# A nanobody against an Asgard OB-fold protein

The target is an Ssb-like single-stranded DNA binding protein from the Asgard archaea.

Target sequence: MPTNICDIQPNTNVDIKARVLMMQPPRTVRSKQGSPLQVAEAILGDSTGRIPLTLWQKQIYLVKVGNVVEITSAYASSFQGITRITLGRTGRLKVIEDPEFPTLHDLLQEIREEDDD

Starting nanobody: QVQLQESGGGLVQAGGSLRLSCKASGIFFFDFFLTWYRQAPGKERELVALINFDPPIWTVDSVKGRFTISRDNVQNTVYLEMNNLKPEDTAVYYCNAINFVRFKKYWGQGTQVTVSS

The two are predicted to dock like this:
Amino acid sequence: MPTNICDIQPNTNVDIKARVLMMQPPRTVRSKQGSPLQVAEAILGDSTGRIPLTLWQKQIYLVKVGNVVEITSAYASSFQGITRITLGRTGRLKVIEDPEFPTLHDLLQEIREEDDD
Amino acid sequence: QVQLQESGGGLVQAGGSLRLSCKASGIFFFDFFLTWYRQAPGKERELVALINFDPPIWTVDSVKGRFTISRDNVQNTVYLEMNNLKPEDTAVYYCNAINFVRFKKYWGQGTQVTVSS
Repeated sequence: MPTNICDIQPNTNVDIKARVLMMQPPRTVRSKQGSPLQVAEAILGDSTGRIPLTLWQKQIYLVKVGNVVEITSAYASSFQGITRITLGRTGRLKVIEDPEFPTLHDLLQEIREEDDD
Repeated sequence: QVQLQESGGGLVQAGGSLRLSCKASGIFFFDFFLTWYRQAPGKERELVALINFDPPIWTVDSVKGRFTISRDNVQNTVYLEMNNLKPEDTAVYYCNAINFVRFKKYWGQGTQVTVSS
């Protein structure tokens, strides 16, 4: 059974079902050995919360904004109090159809408004 | 400070076309997820179209094939090309930006689109 995003614990492998809410454009970074790598962050959401997913290389092109995804064996980690996930070597991602999953509109409306000016 | 300025609205006959623009300032354009919403009289604001960083990724079914979202990263501008307009499209159209880092929403002032029979 998939874990609710709000319940994801760092330093565990998790199975989740979520909608892709947002994606940053791919960027080029360098590996420890100096090789170029493409990376992009996606923001996933369910009715309980949101979580960044880091996608590397070909993984970036597995999803689009609005897709519902099932991810198995994703690795959750924490940095400065922010939990995020990656597929790693064992994680798998599948785009699925789930007409009862919260819509993109519903999940985007849960993001708080703030007067930044 | 983040500022969004919509333009291009007006009065148009059914079957006509309009192009809306949203010029963003005070932002690093790649850090924001940009969308168009609309609000008809007596109705809640609804999502119309969204784009991540290149061609339209998603539009609501009622405007599919008629509306196209695009962006110009040099001019920090998002466009909504509206074709084959119908009286049901009459609404105030709002530009919205969501910050990837802070998960905060920002709204423009809106531009009125009125489609007559």

Numbering runs sequentially along each chain, not by antibody convention. All structures and effects on binding here are computed, not measured.

The nanobody's CDR1 and CDR2 loops rest on target Met22, Pro25 and Val65. CDR3 covers the strand residues Met22 and Ile43 and reaches the helix carrying Leu108 and Ile111. Each step mutates the parent sequence, the best design so far. Mutated residues always belong to the binder, and the partners they touch to the target.

## Step 1: Phe53→Ile + Phe103→Leu + Lys104→Pro

Phe53 rests on Pro25 and Pro26, Phe103 touches Ile43, and Lys104 forms a salt bridge with Glu114. These mutations would probably compromise binding. No reliable pose emerges, perhaps because two rings and a charge pair disappear together.

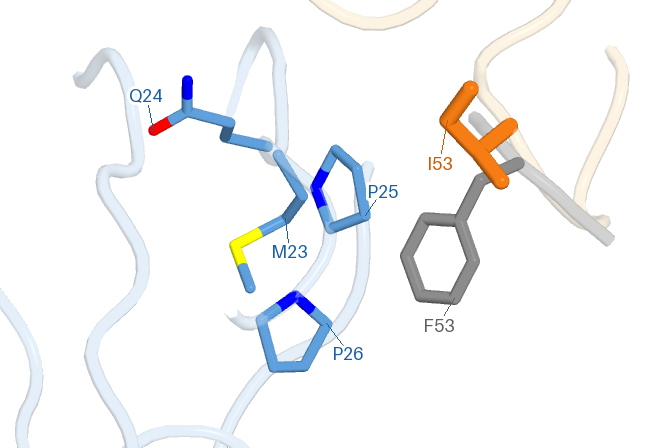
Phe53→Ile near Met23 through Pro26, with the old side chain gray, the new one orange and target residues blue. These views use one predicted model apiece and draw its polar contacts as dashes; the text follows the consensus of the predictions, so the two can differ.

## Step 2: Asp54→Ala + Val101→Phe

Neither original residue holds a steady contact. The predicted effect is negligible, and the parent stays. Ala54 finds no partner, while Phe101 only grazes Gln24.

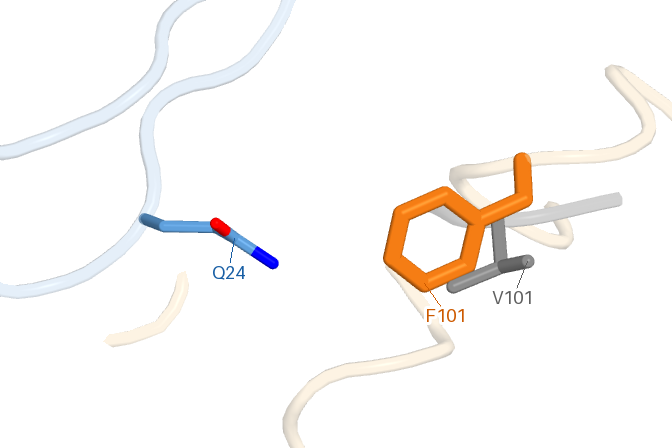
Val101→Phe beside target Gln24.

## Step 3: Pro56→Gln + Val101→Phe

Consider Pro56 and Val101, both without lasting partners. Replacing them is predicted to help binding, and this becomes the parent sequence. Gln56 hydrogen-bonds to the backbone of Val63 and Val65 and lies against Lys64, while Phe101 meets Gln24. Since step 2 also contained Phe101, the likelier contributor is glutamine, whose amide can satisfy exposed loop backbone.

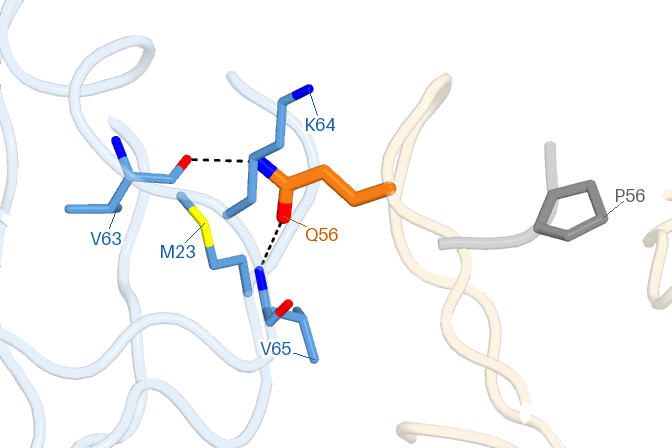
Pro56→Gln near target Val63, Lys64 and Val65, with the old binder overlaid on the new pose.

## Step 4: Phe53→Pro + Asp54→Ala + Trp58→Tyr

Phe53 now spans Met23 through Pro26, Asp54 is free, and Trp58 touches Leu104. The result is a probable impairment. Tyr58 keeps Leu104, but Pro53 retains only Pro25 and Ala54 just brushes the target. The lost ring's coverage apparently goes unreplaced here.

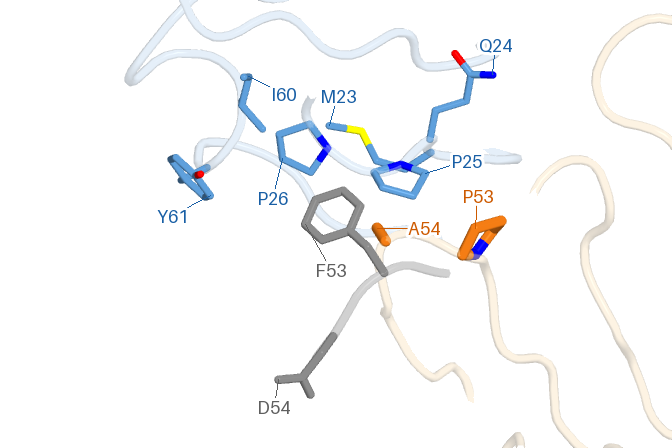
Phe53→Pro + Asp54→Ala beside target Met23 through Pro26.

## Step 5: Asn52→Ser + Asp54→Ala + Lys105→Asp

Asn52 bonds to Met23's backbone and touches Val65, and Asp54 has no partner. Lys105 bonds to Leu108's backbone and touches Ile111. Against the parent, predicted binding is far worse. Without a dependable pose, the contacts cannot say why.

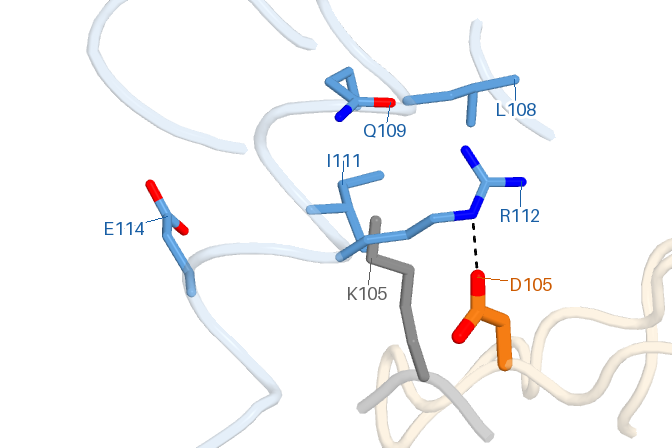
Lys105→Asp near target Leu108, Ile111 and Arg112.

## Step 6: Asn52→Ser + Phe53→Pro + Asp54→Ala

Asn52 and Phe53 together cover Met23 through Pro26 and Val65, while Asp54 is idle. Binding would probably suffer. Ser52 keeps the Met23 hydrogen bond, Pro53 touches Met22 and Pro25, and Ala54 meets Met23. However, binder positions 50 and 52 both release Val65, a possible cost.

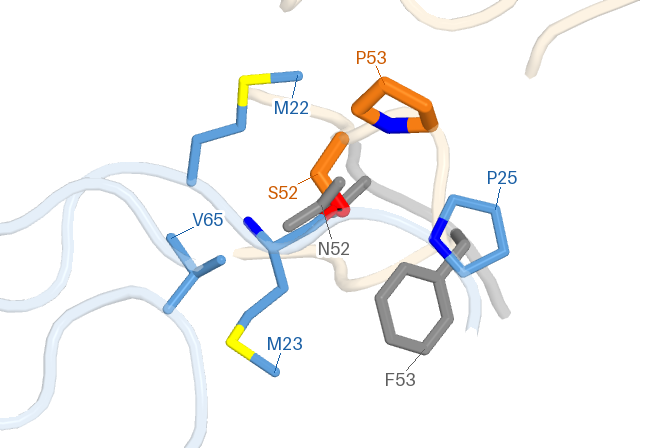
Phe53→Pro + Asn52→Ser near target Met22, Met23, Pro25 and Val65, with the old binder overlaid on the new pose.

## Step 7: Phe30→Leu + Phe53→Leu

Both rings lean on Pro25. The prediction is unfavorable, and no convincing pose forms. Aromatic faces stack well on proline, which branched leucines may imitate poorly.

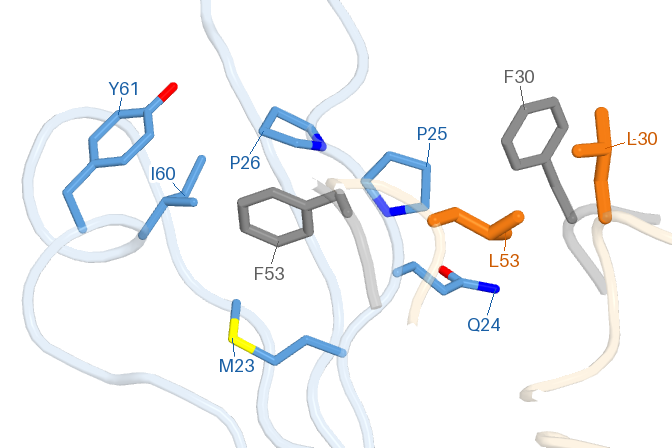
Phe53→Leu + Phe30→Leu around target Pro25 and Pro26.

## Step 8: Asn52→Ser + Asp54→Ala + Ile98→Leu

Here Asn52 holds Met23 and Val65, Asp54 is unengaged, and Ile98 touches Met22 and Ile111. The trio is predicted to hurt binding. The pose is uncertain, leaving the cause open.

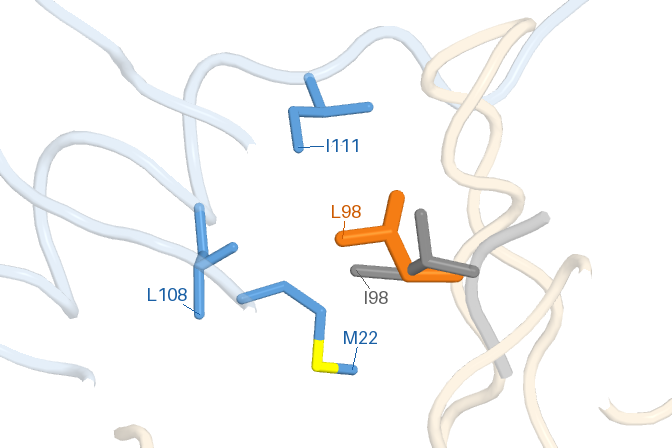
Ile98→Leu near target Met22, Leu108 and Ile111.

## Step 9: Phe30→Trp + Phe53→Trp

Phe30 touches Pro25, and Phe53 covers Met23 through Pro26. Enlarging both brings a likely loss in binding. The tryptophans keep those partners and Trp53 adds a hydrogen bond to Gln24's backbone, so contacts do not explain the decline.

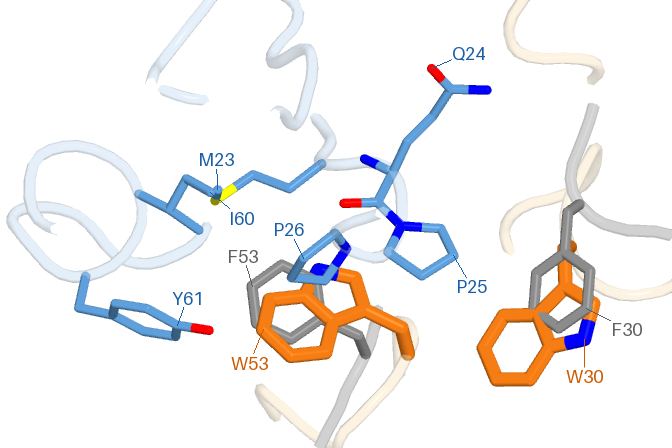
Phe53→Trp + Phe30→Trp beside target Met23 through Pro26.

## Step 10: Phe53→Tyr + Phe100→Leu

Phe53 lies over Pro25 and its neighbors, while Phe100 spans Met22 through Gln24 and Glu41 through Ile43. The variant is computed to bind far worse, with no settled pose. Leucine may underfill that broad strand surface, though tyrosine could share the blame.

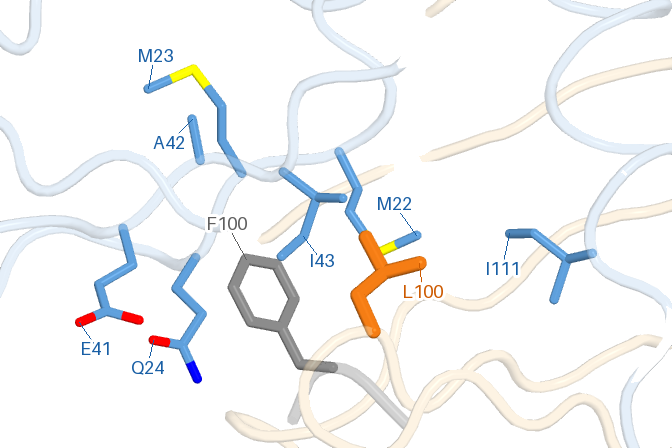
Phe100→Leu near target Met22 and Ile43, with the variant overlaid on the earlier pose.

## Step 11: Phe30→Trp + Ile98→Val + Tyr106→Arg

Phe30 touches Pro25, Ile98 meets Met22 and Ile111, and Tyr106 rests on Glu114. Binding would probably be little changed, so the parent stands. Val98 keeps both partners, Trp30 loses Pro25, and Arg106 forms salt bridges with Glu114 and Asp116. Gains and losses may cancel, or the exposed charge pairs may add little.

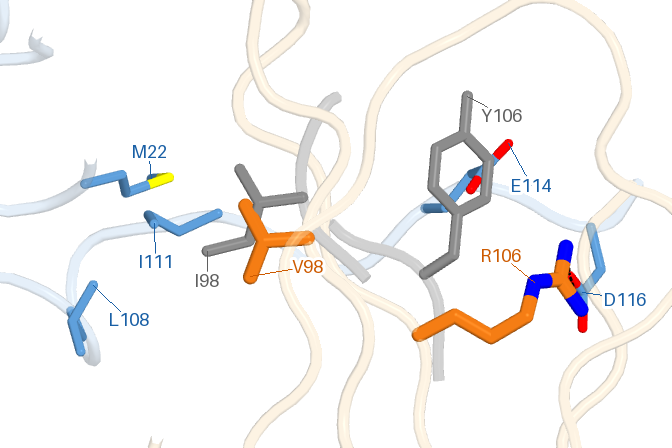
Ile98→Val + Tyr106→Arg near target Met22, Ile111, Glu114 and Asp116.

## Step 12: Phe33→Asn + Asp54→Ala + Lys105→Asp

Phe33 sits on Met22, Asp54 is free, and Lys105 holds Leu108 and Ile111. The prediction is favorable, making this the parent sequence. The pose shifts: Asn33 bonds to Leu21's backbone while keeping Met22, Ala54 touches Met23, and Asp105 forms a salt bridge with Arg112. Ala54 and Asp105 also appeared in step 5, so their value seems to depend on accompanying residues, perhaps through this shift.

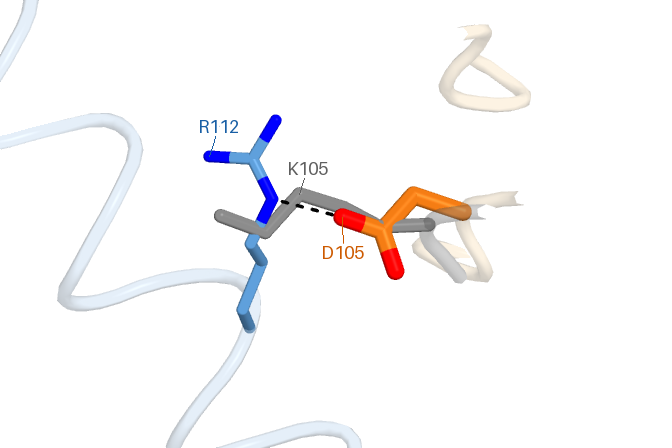
Lys105→Asp beside target Arg112, with the old binder overlaid on the new pose.

## Step 13: Asn52→Asp + Ala54→Gly + Trp58→Tyr

Now Asn52 only skims Met23 and Val65, Ala54 touches Met23, and Trp58 meets Leu104. The change is predicted to hurt binding badly and yields no trustworthy pose. Aspartate might be poorly accommodated beside nonpolar side chains, and glycine may loosen the loop.

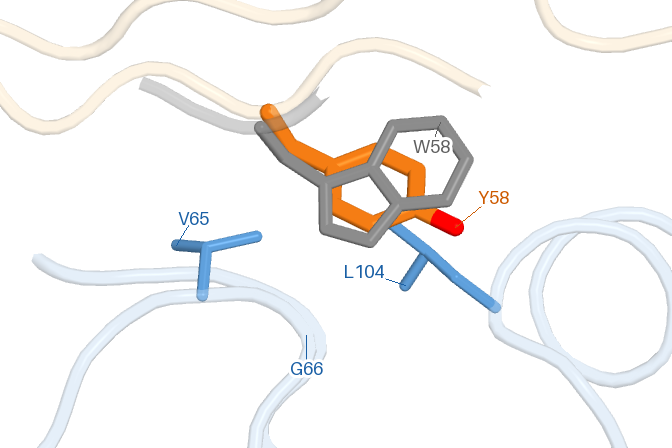
Trp58→Tyr near target Val65, Gly66 and Leu104.

## Step 14: Asn52→Ser + Phe53→Pro + Arg102→Ile

Asn52 makes only glancing contact, Phe53 is down to Pro25 alone, and Arg102 has no steady partner. This is a probable improvement and becomes the parent sequence. Ser52 bonds to Met23's backbone, Pro53 meets Met22, and Ile102 stays free. Binder Ala54 gains a backbone-to-backbone hydrogen bond with target Met23. Unlike in step 6, the old residues had little to lose, which may explain the reversal.

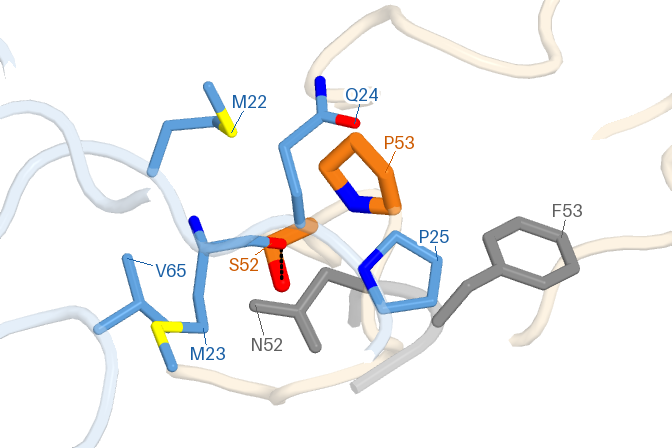
Phe53→Pro + Asn52→Ser near target Met22 through Pro25 and Val65.

## Step 15: Ser52→Lys + Asn96→Ala

Ser52 hydrogen-bonds to Met23's backbone, and Asn96 to Arg112. Relative to the parent, modelled binding is far worse, and the pose is unresolved. Alanine cannot make the Arg112 bond, and lysine may be too long for serine's place.

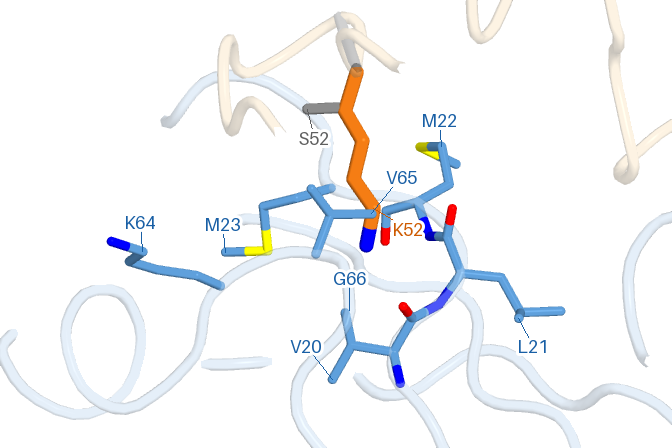
Ser52→Lys near target Met23 and Val65, with the variant overlaid on the earlier pose.

## Step 16: Pro55→Gly + Trp58→Tyr

Pro55 has no steady contact, and Trp58 touches Leu104. Binding would probably improve, and this becomes the parent sequence. Tyr58 touches both Gly66 and Leu104, binder Ser52 gains Val65, and Gly55 remains free. Tyrosine also appeared in two losing variants, so glycine's flexibility or the altered surroundings may help it settle.

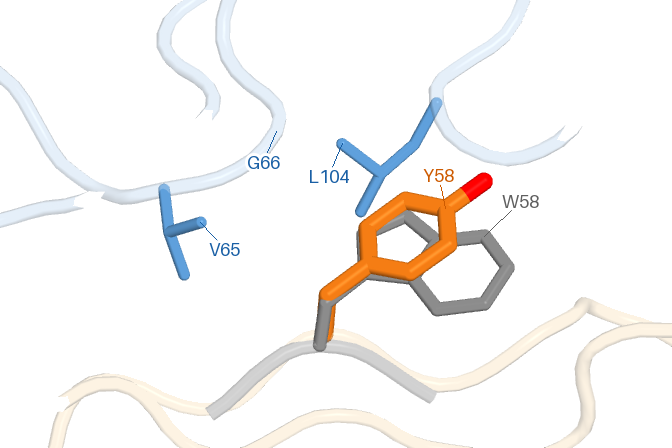
Trp58→Tyr beside target Val65, Gly66 and Leu104.

## Step 17: Ala54→Phe + Gln56→Met + Asn99→Leu

Ala54 pairs with Met23's backbone, Gln56 bonds to the backbone of Val63 and Val65, and Asn99 grazes Met22. The prediction is strongly unfavorable, without a credible pose. Methionine cannot reproduce the amide's hydrogen bonds, and phenylalanine may crowd the backbone pairing.

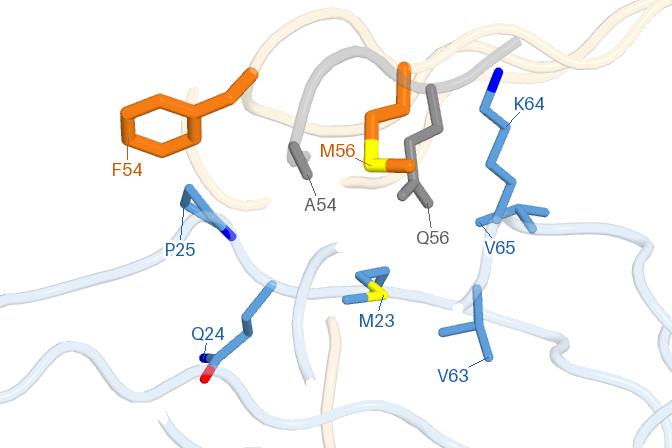
Gln56→Met + Ala54→Phe near target Met23 and Val63 through Val65.

## The final design

The best design comes from step 16 and carries the mutations of steps 3, 12, 14 and 16. It is predicted to bind far better than the start, with a confidently modelled interface.

Final sequence: QVQLQESGGGLVQAGGSLRLSCKASGIFFFDFNLTWYRQAPGKERELVALISPAGQIYTVDSVKGRFTISRDNVQNTVYLEMNNLKPEDTAVYYCNAINFFIFKDYWGQGTQVTVSS

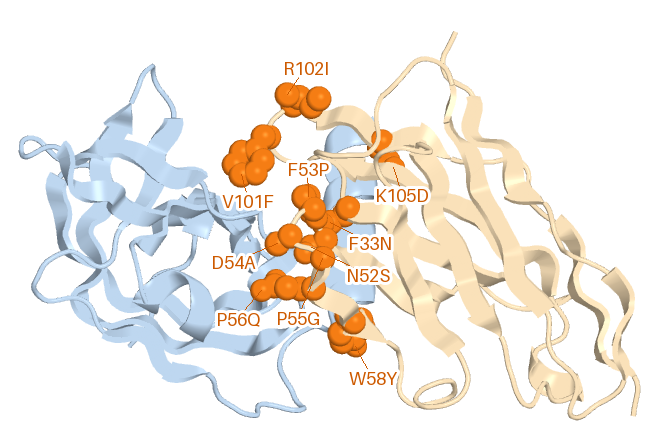
The final complex, with the target pale blue, the binder pale orange and side chains that differ from the start as orange spheres.

## What this target wants

The predictions favor hydrogen bonds to exposed target backbone: binder Asn33 to Leu21, Ser52 and Ala54 to Met23, and Gln56 to Val63 and Val65. They favor aromatic cover too, with binder Phe100 and Phe101 over target Met22 and Ile43, and Tyr58 against Gly66 and Leu104. Target Arg112 suits an acid and polar partners, supplied by binder Asp105, Asn96 and Tyr37.

The computed results argue against charge at binder position 52, bulk at 54, losing the amides at 56 and 96, and shrinking Phe100. Because mutations came in groups, these assignments are inferences. Context matters as well: the compact Ser52, Pro53 and Ala54 loop is favored only after the pose shifts.